# Side-chain edits in a minibinder against a Hymenobacter DUF7674 protein

The target is a DUF7674 domain-containing protein from Hymenobacter.

Target sequence: MLTIMLTPNETIQLLISNFPDLALKLQPVPRCGGFYRPLGQFALYTHQAILANQLTRLRQCFAVAEELLRRGNAYLAAAMETIYLPDLHLDDTPEGVALARQLMPTRLFQAYEHQRADILA

Starting binder sequence: MKSKEIAQAYKDGKITYKEFLEMMKKELTKEFKEEMGPDAEYSEEELENYIKHGIRFWLFLIKQ

Structure prediction before any mutation:
């Protein structure tokens, strides 16, 4: 058996290890298939870093988001494109779009551009 | 009916979009409350966001 993909529990642990101040919002650990709430909370956390102009924290958030895409399965990738990225609200302003282009790592930026192209949502 | 089954029924044309939204809202509300547990405090906004996210997620997946 090959286990090369993150589970929801592993995703939560990765987020907590990188951002301990999220721990209370991410526990208790959700049951199988529960990417919605953890990624929603991570999106809010990242959005607050954007609003507060906390560039070091924002880069940390984008690095972890990149790792989630690198190690995640199709379900996690779908959640990143439909929950995490839209809730950053980066498309609301030209400055947000520029921020994405300047700071997002490669996989995250590709996912960002893909979800923008899917305007039928 | 579980979220995946609701999404599949919509993809297969067995239910309308309106039926999909109604069924999915009900099932996602049930899921949210089960995950939070009986003693958890949450806002109505948190529930609404969970439902919104779940609907977007399943609509995205069935297009793949």
């Amino acid at each position: 058996m090959l286990t090369i993909m993150l589970t929801p529990n592993e995703t939560i642990q990765l987020l907590i290890s990188n951002f301990p101040d999220l721990a209370l919002k991410l526990q208790p650990v959700p049951r199988c298939g529960g990417f919605y709430r953890p990624l929603g909370q991570f999106a809010l956390y990242t959005h607050q870093a954007i609003l507060a102009n906390q560039l070091t924290r924002l880069r940390q958030c984008f690095a972890v988001a990149e790792e989630l895409l690198r190690r995640g399965n199709a379900y996690l990738a779908a959640a990143m494109e439909t929950i995490y990225l839209p809730d950053l609200h980066l498309d609301d302003t030209p400055e947000g779009v520029a921020l994405a282009r300047q700071l997002m790592p490669t996989r995250l930026f590709q996912a960002y551009e893909h979800q923008r192209a899917d305007i039928l949502a | 009916m579980k979220s995946k089954e609701i999404a599949q029924a919509y993809k297969d044309g067995k239910i309308t979009y309106k039926e999909f939204l109604e069924m999915m809202k009900k099932e996602l509300t049930k899921e949210f409350k089960e995950e939070m547990g009986p003693d958890a405090e949450y806002s109505e906004e948190e529930l609404e966001n969970y439902i919104k996210h779940g609907i977007r997620f399943w609509l995205f997946l069935i297009k793949q």

All structures and binding outcomes described here are computed predictions, not measurements.

## Arg56 to Glu

Glutamate in place of Arg56, in the binder's third helix, is predicted to diminish binding. The arginine lies against target Thr82, hydrogen-bonds to its backbone and forms a salt bridge with target Asp87. The variant has no reliable docked position, plausibly because it sets one negative charge beside another. The starting design remains the baseline.

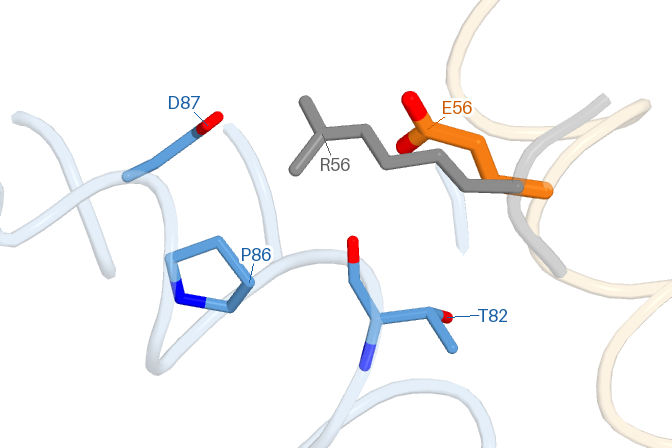
Glutamate (orange) in place of Arg56 (gray), with target Thr82, Pro86 and Asp87 in blue. Throughout, dashed lines are the polar contacts of just the one model drawn; the discussion ignores those that don't recur across predictions.

## Met36 to Asn, Phe57 to Leu

Asparagine in place of Met36, together with leucine in place of Phe57, is disfavored by the calculation. Binder Met36, in the second helix, has no lasting contact, whereas Phe57, in the third, nestles among target Tyr36, Tyr75, Ala78 and Ala79. The variant cannot be placed with confidence. Losing the ring from this hydrophobic patch is the likelier cause, though neither edit is isolated.

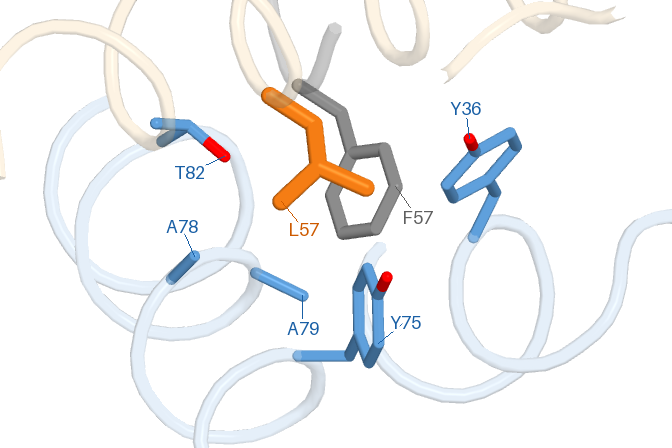
Leucine in place of Phe57, with target Tyr36, Tyr75, Ala78 and Ala79.

## Phe32 to Leu, Glu46 to Asp

With leucine in place of Phe32 and aspartate in place of Glu46, computed binding goes up sharply. Neither original residue holds a steady contact. Afterward, Leu32 only grazes target Arg37, and Asp46, in the third helix, has no partner.

The gains appear elsewhere on the binder's second helix: Leu28 meets target Tyr36, Glu35 forms a salt bridge with target Arg37, and Met36 reaches target Pro28. A smaller residue at 32 may let this helix settle closer, although the credit cannot be divided. This variant becomes the baseline.

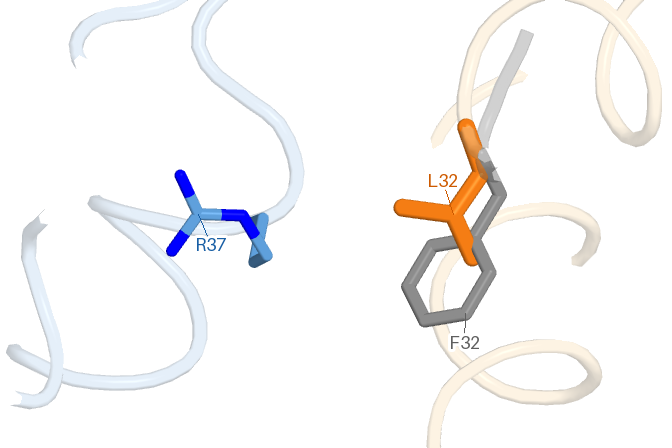
Leucine in place of Phe32, with target Arg37.

## Phe60 to Trp, Lys63 to Asn

Tryptophan in place of Phe60 and asparagine in place of Lys63 are together predicted to be strongly deleterious. Near the end of the binder's third helix, Phe60 rests against target Ala78, Glu81, Thr82 and His114, while Lys63 pairs with target Asp118. No dependable complex emerges. The larger ring may crowd its site, and neutral asparagine cannot keep the salt bridge.

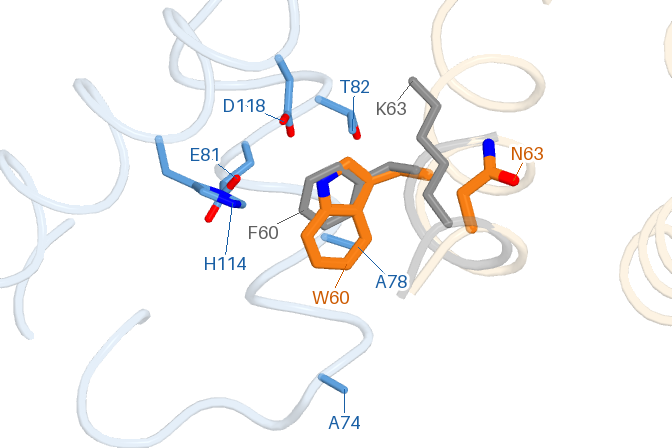
Tryptophan in place of Phe60 and asparagine in place of Lys63, with target Ala78, Glu81, Thr82, His114 and Asp118.

## Glu41 to Asn, Asp46 to Glu

The variant with asparagine in place of Glu41, in a binder loop, and glutamate in place of Asp46 is predicted to bind worse. Neither position steadily engages the target before or after. Binder Phe57 loses a contact with target Gly34, but the contacts do not show how the edits would cause this.

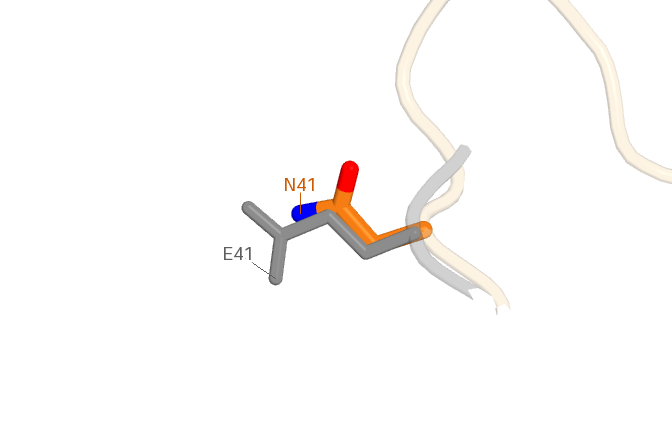
Asparagine in place of Glu41, with no target residue near enough to draw.

## Leu32 to Phe, Glu48 to Leu

Computed binding goes down with phenylalanine in place of Leu32 and leucine in place of Glu48. Either residue at 32 only brushes target Arg37, and position 48, in the third helix, has no steady partner. Elsewhere, binder Phe57 loses target Gly34 and binder Trp58 loses its packing against target Tyr75. This fits a preference for leucine at 32, though the second edit may contribute.

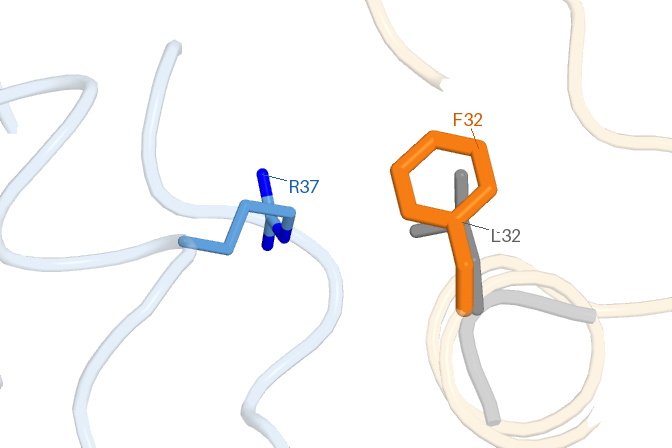
Phenylalanine in place of Leu32, with target Arg37.

## Glu34 to Arg, Met36 to Tyr

Arginine in place of Glu34, combined with tyrosine in place of Met36, is predicted to boost binding. On the binder's second helix, Arg34 lightly touches target Arg31, where glutamate had no steady contact. The tyrosine keeps methionine's contacts with target Pro28 and Arg37 and adds Val29 and Pro30, as suits the tendency of aromatic rings to lie against prolines.

Between the edits, binder Glu35 trades its salt bridge to target Arg37 for hydrogen bonds to the backbone of target Arg31 and Cys32. The closer fit to this loop apparently outweighs lost packing of binder Leu28 and Tyr50 against target Tyr36 and Arg37, respectively. Both edits enter the baseline.

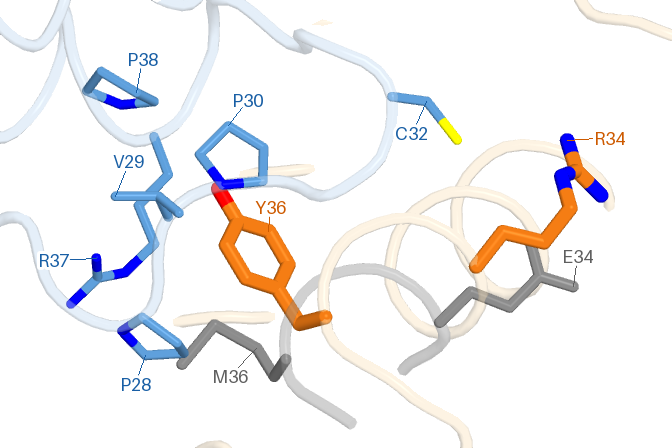
Tyrosine in place of Met36 and arginine in place of Glu34, with target Pro28, Val29, Pro30, Cys32 and Arg37.

## Lys4 to Gln, Tyr36 to Arg

The calculation strongly disfavors glutamine in place of Lys4 with arginine in place of binder Tyr36. Lys4, in the first helix, merely skims target Tyr75, while the tyrosine covers target Pro28 through Pro30 and Arg37. The variant finds no convincing placement, perhaps because the new arginine both removes the ring and repels target Arg37.

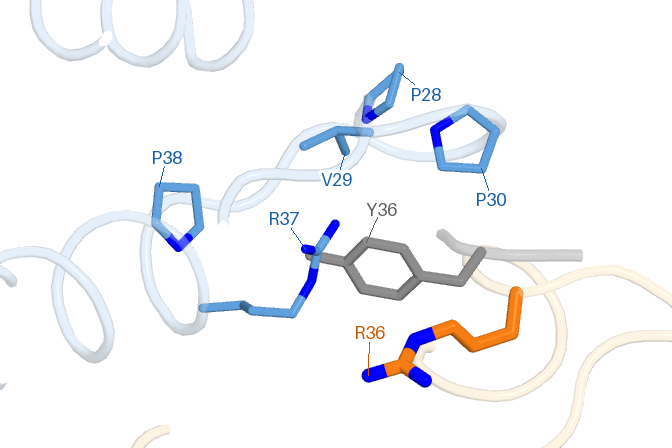
Arginine in place of binder Tyr36, with target Pro28, Val29, Pro30 and Arg37.

## Arg56 to Tyr, Lys63 to His

With tyrosine in place of Arg56 and histidine in place of Lys63, computed binding goes down steeply. The original residues form salt bridges with target Asp87 and Asp118, respectively. Tyrosine is neutral and histidine mostly so, and the docking becomes uncertain, suggesting that this acidic side of the site calls for positive charge.

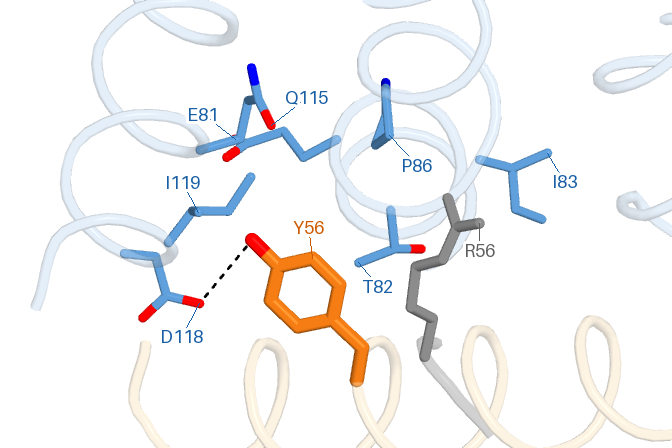
Tyrosine in place of Arg56, with target Glu81, Thr82, Ile83 and Pro86.

## Leu28 to Ala, His53 to Tyr

Alanine in place of Leu28 and tyrosine in place of His53 are jointly predicted to be beneficial. Shortening binder residue 28 gives up only a marginal touch on target Tyr36. In the third helix, Tyr53 keeps histidine's contacts with target Tyr36 and Ile83, still hydrogen-bonds to target Asp87, and also reaches target Gly40.

Binder Lys52 gains a salt bridge to that same aspartate, while binder Leu61 loses target Tyr75. The longer side chain at 53 probably fills its site better, but it is not tested alone. The baseline takes both edits.

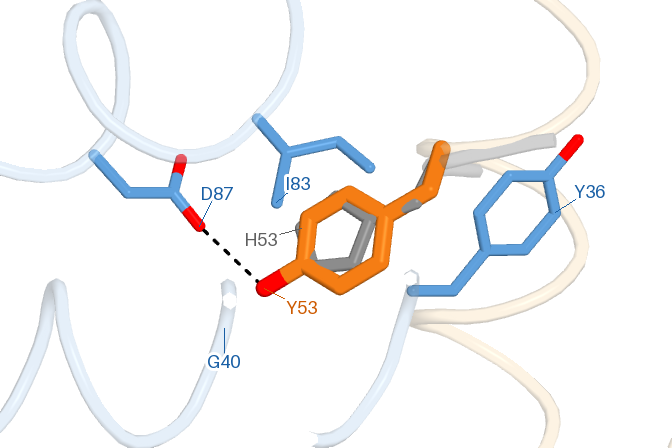
Tyrosine in place of His53, with target Tyr36, Gly40, Ile83 and Asp87.

## Gly54 to Asp, Arg56 to Ala

Aspartate in place of Gly54, with alanine in place of Arg56, is predicted to diminish binding greatly. Binder Gly54 just touches target Tyr36, where a charged side chain may lack room. Alanine cannot reproduce arginine's bonds to target Thr82 and Asp87. Either edit could explain why no well-defined complex results.

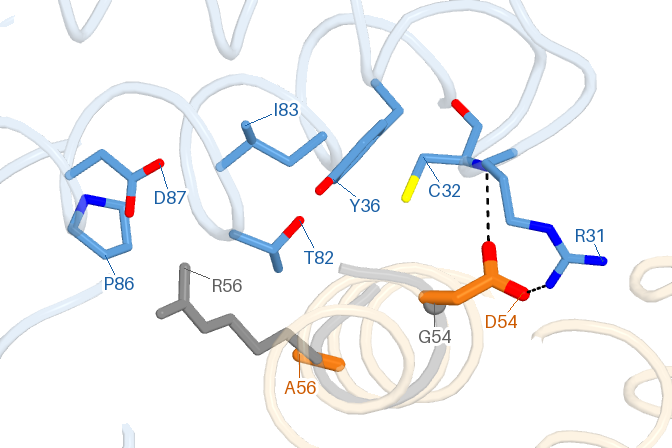
Alanine in place of Arg56 and aspartate in place of Gly54, with target Tyr36, Thr82 and Asp87.

## Tyr53 to Asn, Phe60 to Val

A variant carrying asparagine in place of Tyr53 and valine in place of Phe60 is predicted to bind far worse. Its position on the target is unresolved. The shorter side chains probably cannot span the surfaces the rings covered: target Tyr36, Gly40 and Ile83 for the tyrosine, and target Ala78, Glu81, Thr82 and His114 for the phenylalanine.

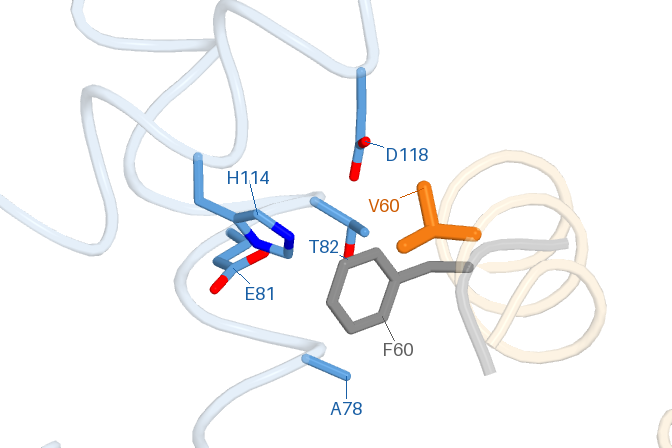
Valine in place of Phe60, with target Ala78, Glu81, Thr82 and His114.

## Phe60 to His

Histidine in place of Phe60 is predicted to be neutral. It retains the contacts with target Ala78, Glu81 and Thr82 and loses only His114. A flat ring of roughly similar size seems sufficient at this partly polar site. The baseline keeps phenylalanine.

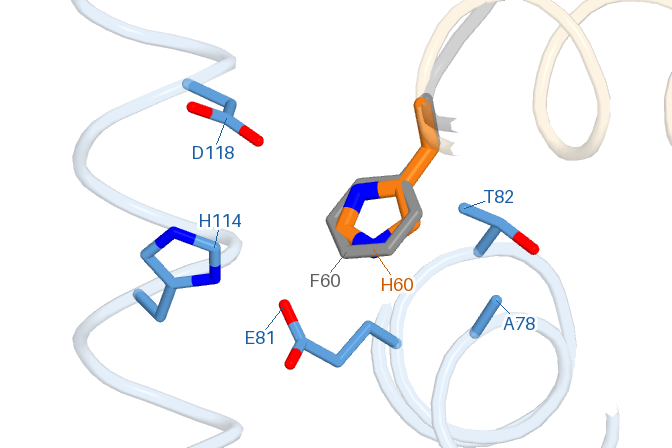
Histidine in place of Phe60, with target Ala78, Glu81, Thr82 and His114.

## Lys52 to Ile, Phe57 to Trp

Isoleucine in place of Lys52, paired with tryptophan in place of Phe57, is heavily disfavored by the calculation. No trustworthy arrangement of the chains is found. Isoleucine forfeits the salt bridge to target Asp87, and tryptophan may be too bulky for the space among target Tyr36, Tyr75, Ala78 and Ala79. The two effects cannot be separated.

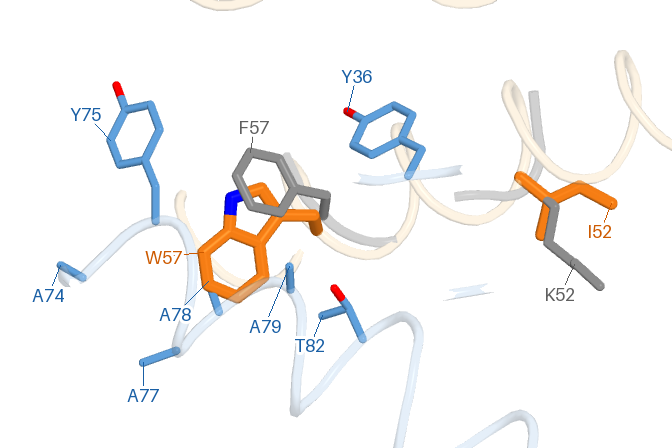
Tryptophan in place of Phe57 and isoleucine in place of Lys52, laid onto the baseline's pose, with target Tyr36, Tyr75, Ala78 and Ala79.

## Tyr50 to Phe, Leu61 to Val

Computed binding is essentially unchanged with phenylalanine in place of Tyr50 and valine in place of Leu61, both in the binder's third helix. Either ring leans on target Tyr36, so the hydroxyl appears dispensable. Valine scarcely reaches target Ala78, against which leucine packed, with no evident net cost. Neither edit is carried forward.

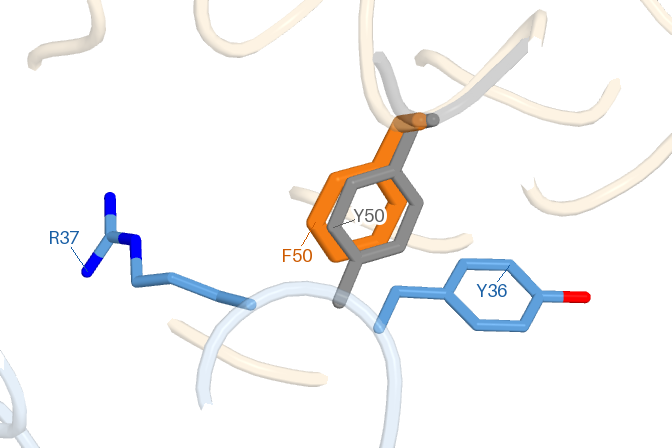
Phenylalanine in place of Tyr50, with target Tyr36 and Arg37.

## Glu35 to Asp, Gly54 to Gln

Aspartate in place of Glu35 and glutamine in place of Gly54 are predicted to be severely deleterious in combination. Binder Glu35 sits against target Pro30 and Cys32 and hydrogen-bonds to the target backbone from Arg31 through Gly34. The variant has no settled binding mode. Aspartate may fall short of this loop, while glutamine may crowd target Tyr36.

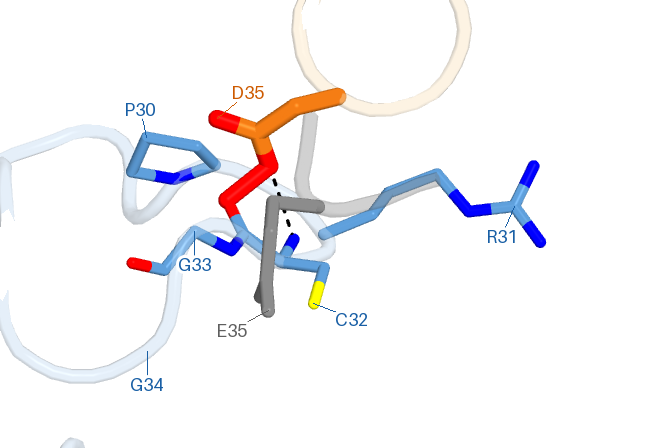
Aspartate in place of Glu35, with target Pro30 through Gly34.

## Glu35 to Asp, Trp58 to Tyr

Aspartate in place of Glu35, now with tyrosine in place of Trp58, is predicted to diminish binding. Asp35 keeps the backbone-to-backbone bond with target Arg31 and touches target Gly34, but the other loop hydrogen bonds disappear. Since the charge is unchanged, reach is the likely issue.

Binder Tyr58 still grazes target Tyr36 but no longer Tyr75. Binder Tyr36 and Leu61 also lose target Arg37 and Ala78, respectively. The smaller penalty here suggests that glutamine at 54 added harm in the previous variant.

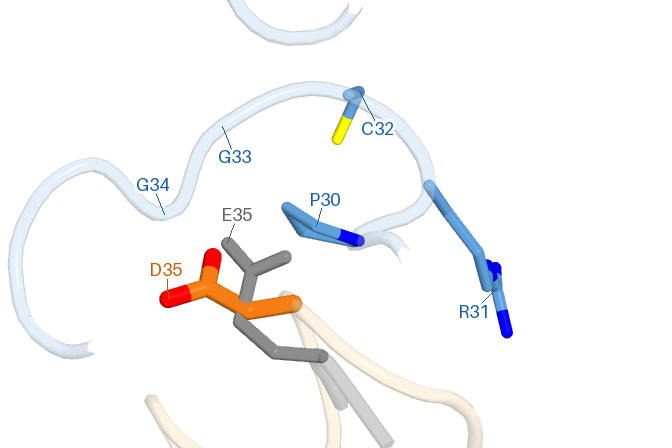
Aspartate in place of Glu35, beside target Pro30, Arg31, Cys32, Gly33 and Gly34.

## Tyr36 to Glu

Glutamate in place of binder Tyr36 is favored by the calculation. It gives up the ring's contacts with target Pro28, Val29 and Pro30, but stays against target Arg37 and forms a salt bridge with it. This single edit suggests that complementary charge is worth more here than broad packing, consistent with the poor prediction for the variant with arginine at this position. Glutamate joins the baseline.

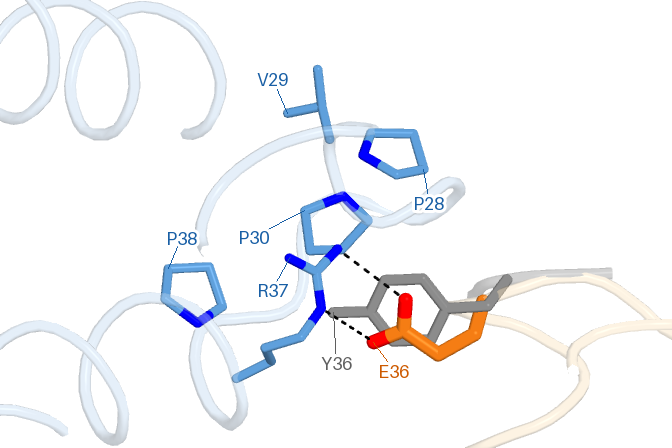
Glutamate in place of binder Tyr36, with target Pro28, Val29, Pro30 and Arg37.

## The resulting design and the target's preferences

This last variant is the best overall and is predicted to bind far better than the starting design. Its new residues are Ala28, Leu32, Arg34, Glu36, Asp46 and Tyr53.

Final binder sequence: MKSKEIAQAYKDGKITYKEFLEMMKKEATKELKREEGPDAEYSEEDLENYIKYGIRFWLFLIKQ

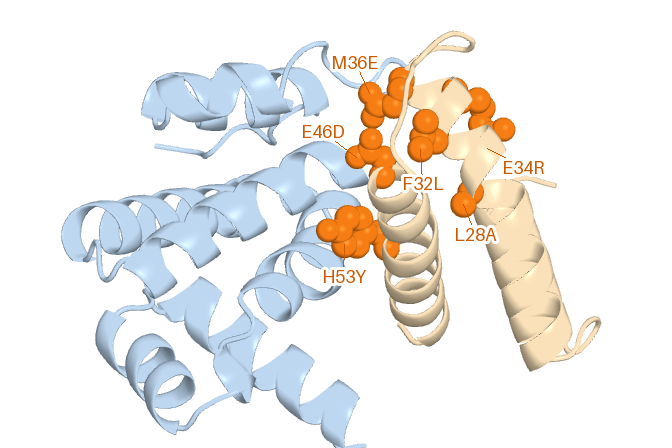
The final complex, with the target pale blue, the binder pale orange and side chains that differ from the start as orange spheres.

On the binder's second helix, the predictions favor two glutamates: one at 35, long enough to hydrogen-bond along the target backbone from Arg31 to Gly34, and one at 36 to pair with target Arg37. Leucine appears preferable to phenylalanine at 32, probably through an indirect effect.

On the third helix, they favor moderately sized aromatic rings: tyrosine or phenylalanine at 50 against target Tyr36, tyrosine at 53 reaching target Gly40 and Asp87, phenylalanine at 57 in the hydrophobic patch, and phenylalanine or histidine at 60. Alongside these, binder Lys52 and especially Arg56 supply positive charge to target Asp87.

The predictions argue most directly against glutamate at 56. From paired edits, and so less certainly, they also disfavor aspartate at 35, arginine at 36, uncharged residues at 56, aspartate or glutamine in place of Gly54, and either tryptophan or a smaller aliphatic side chain at 57 or 60.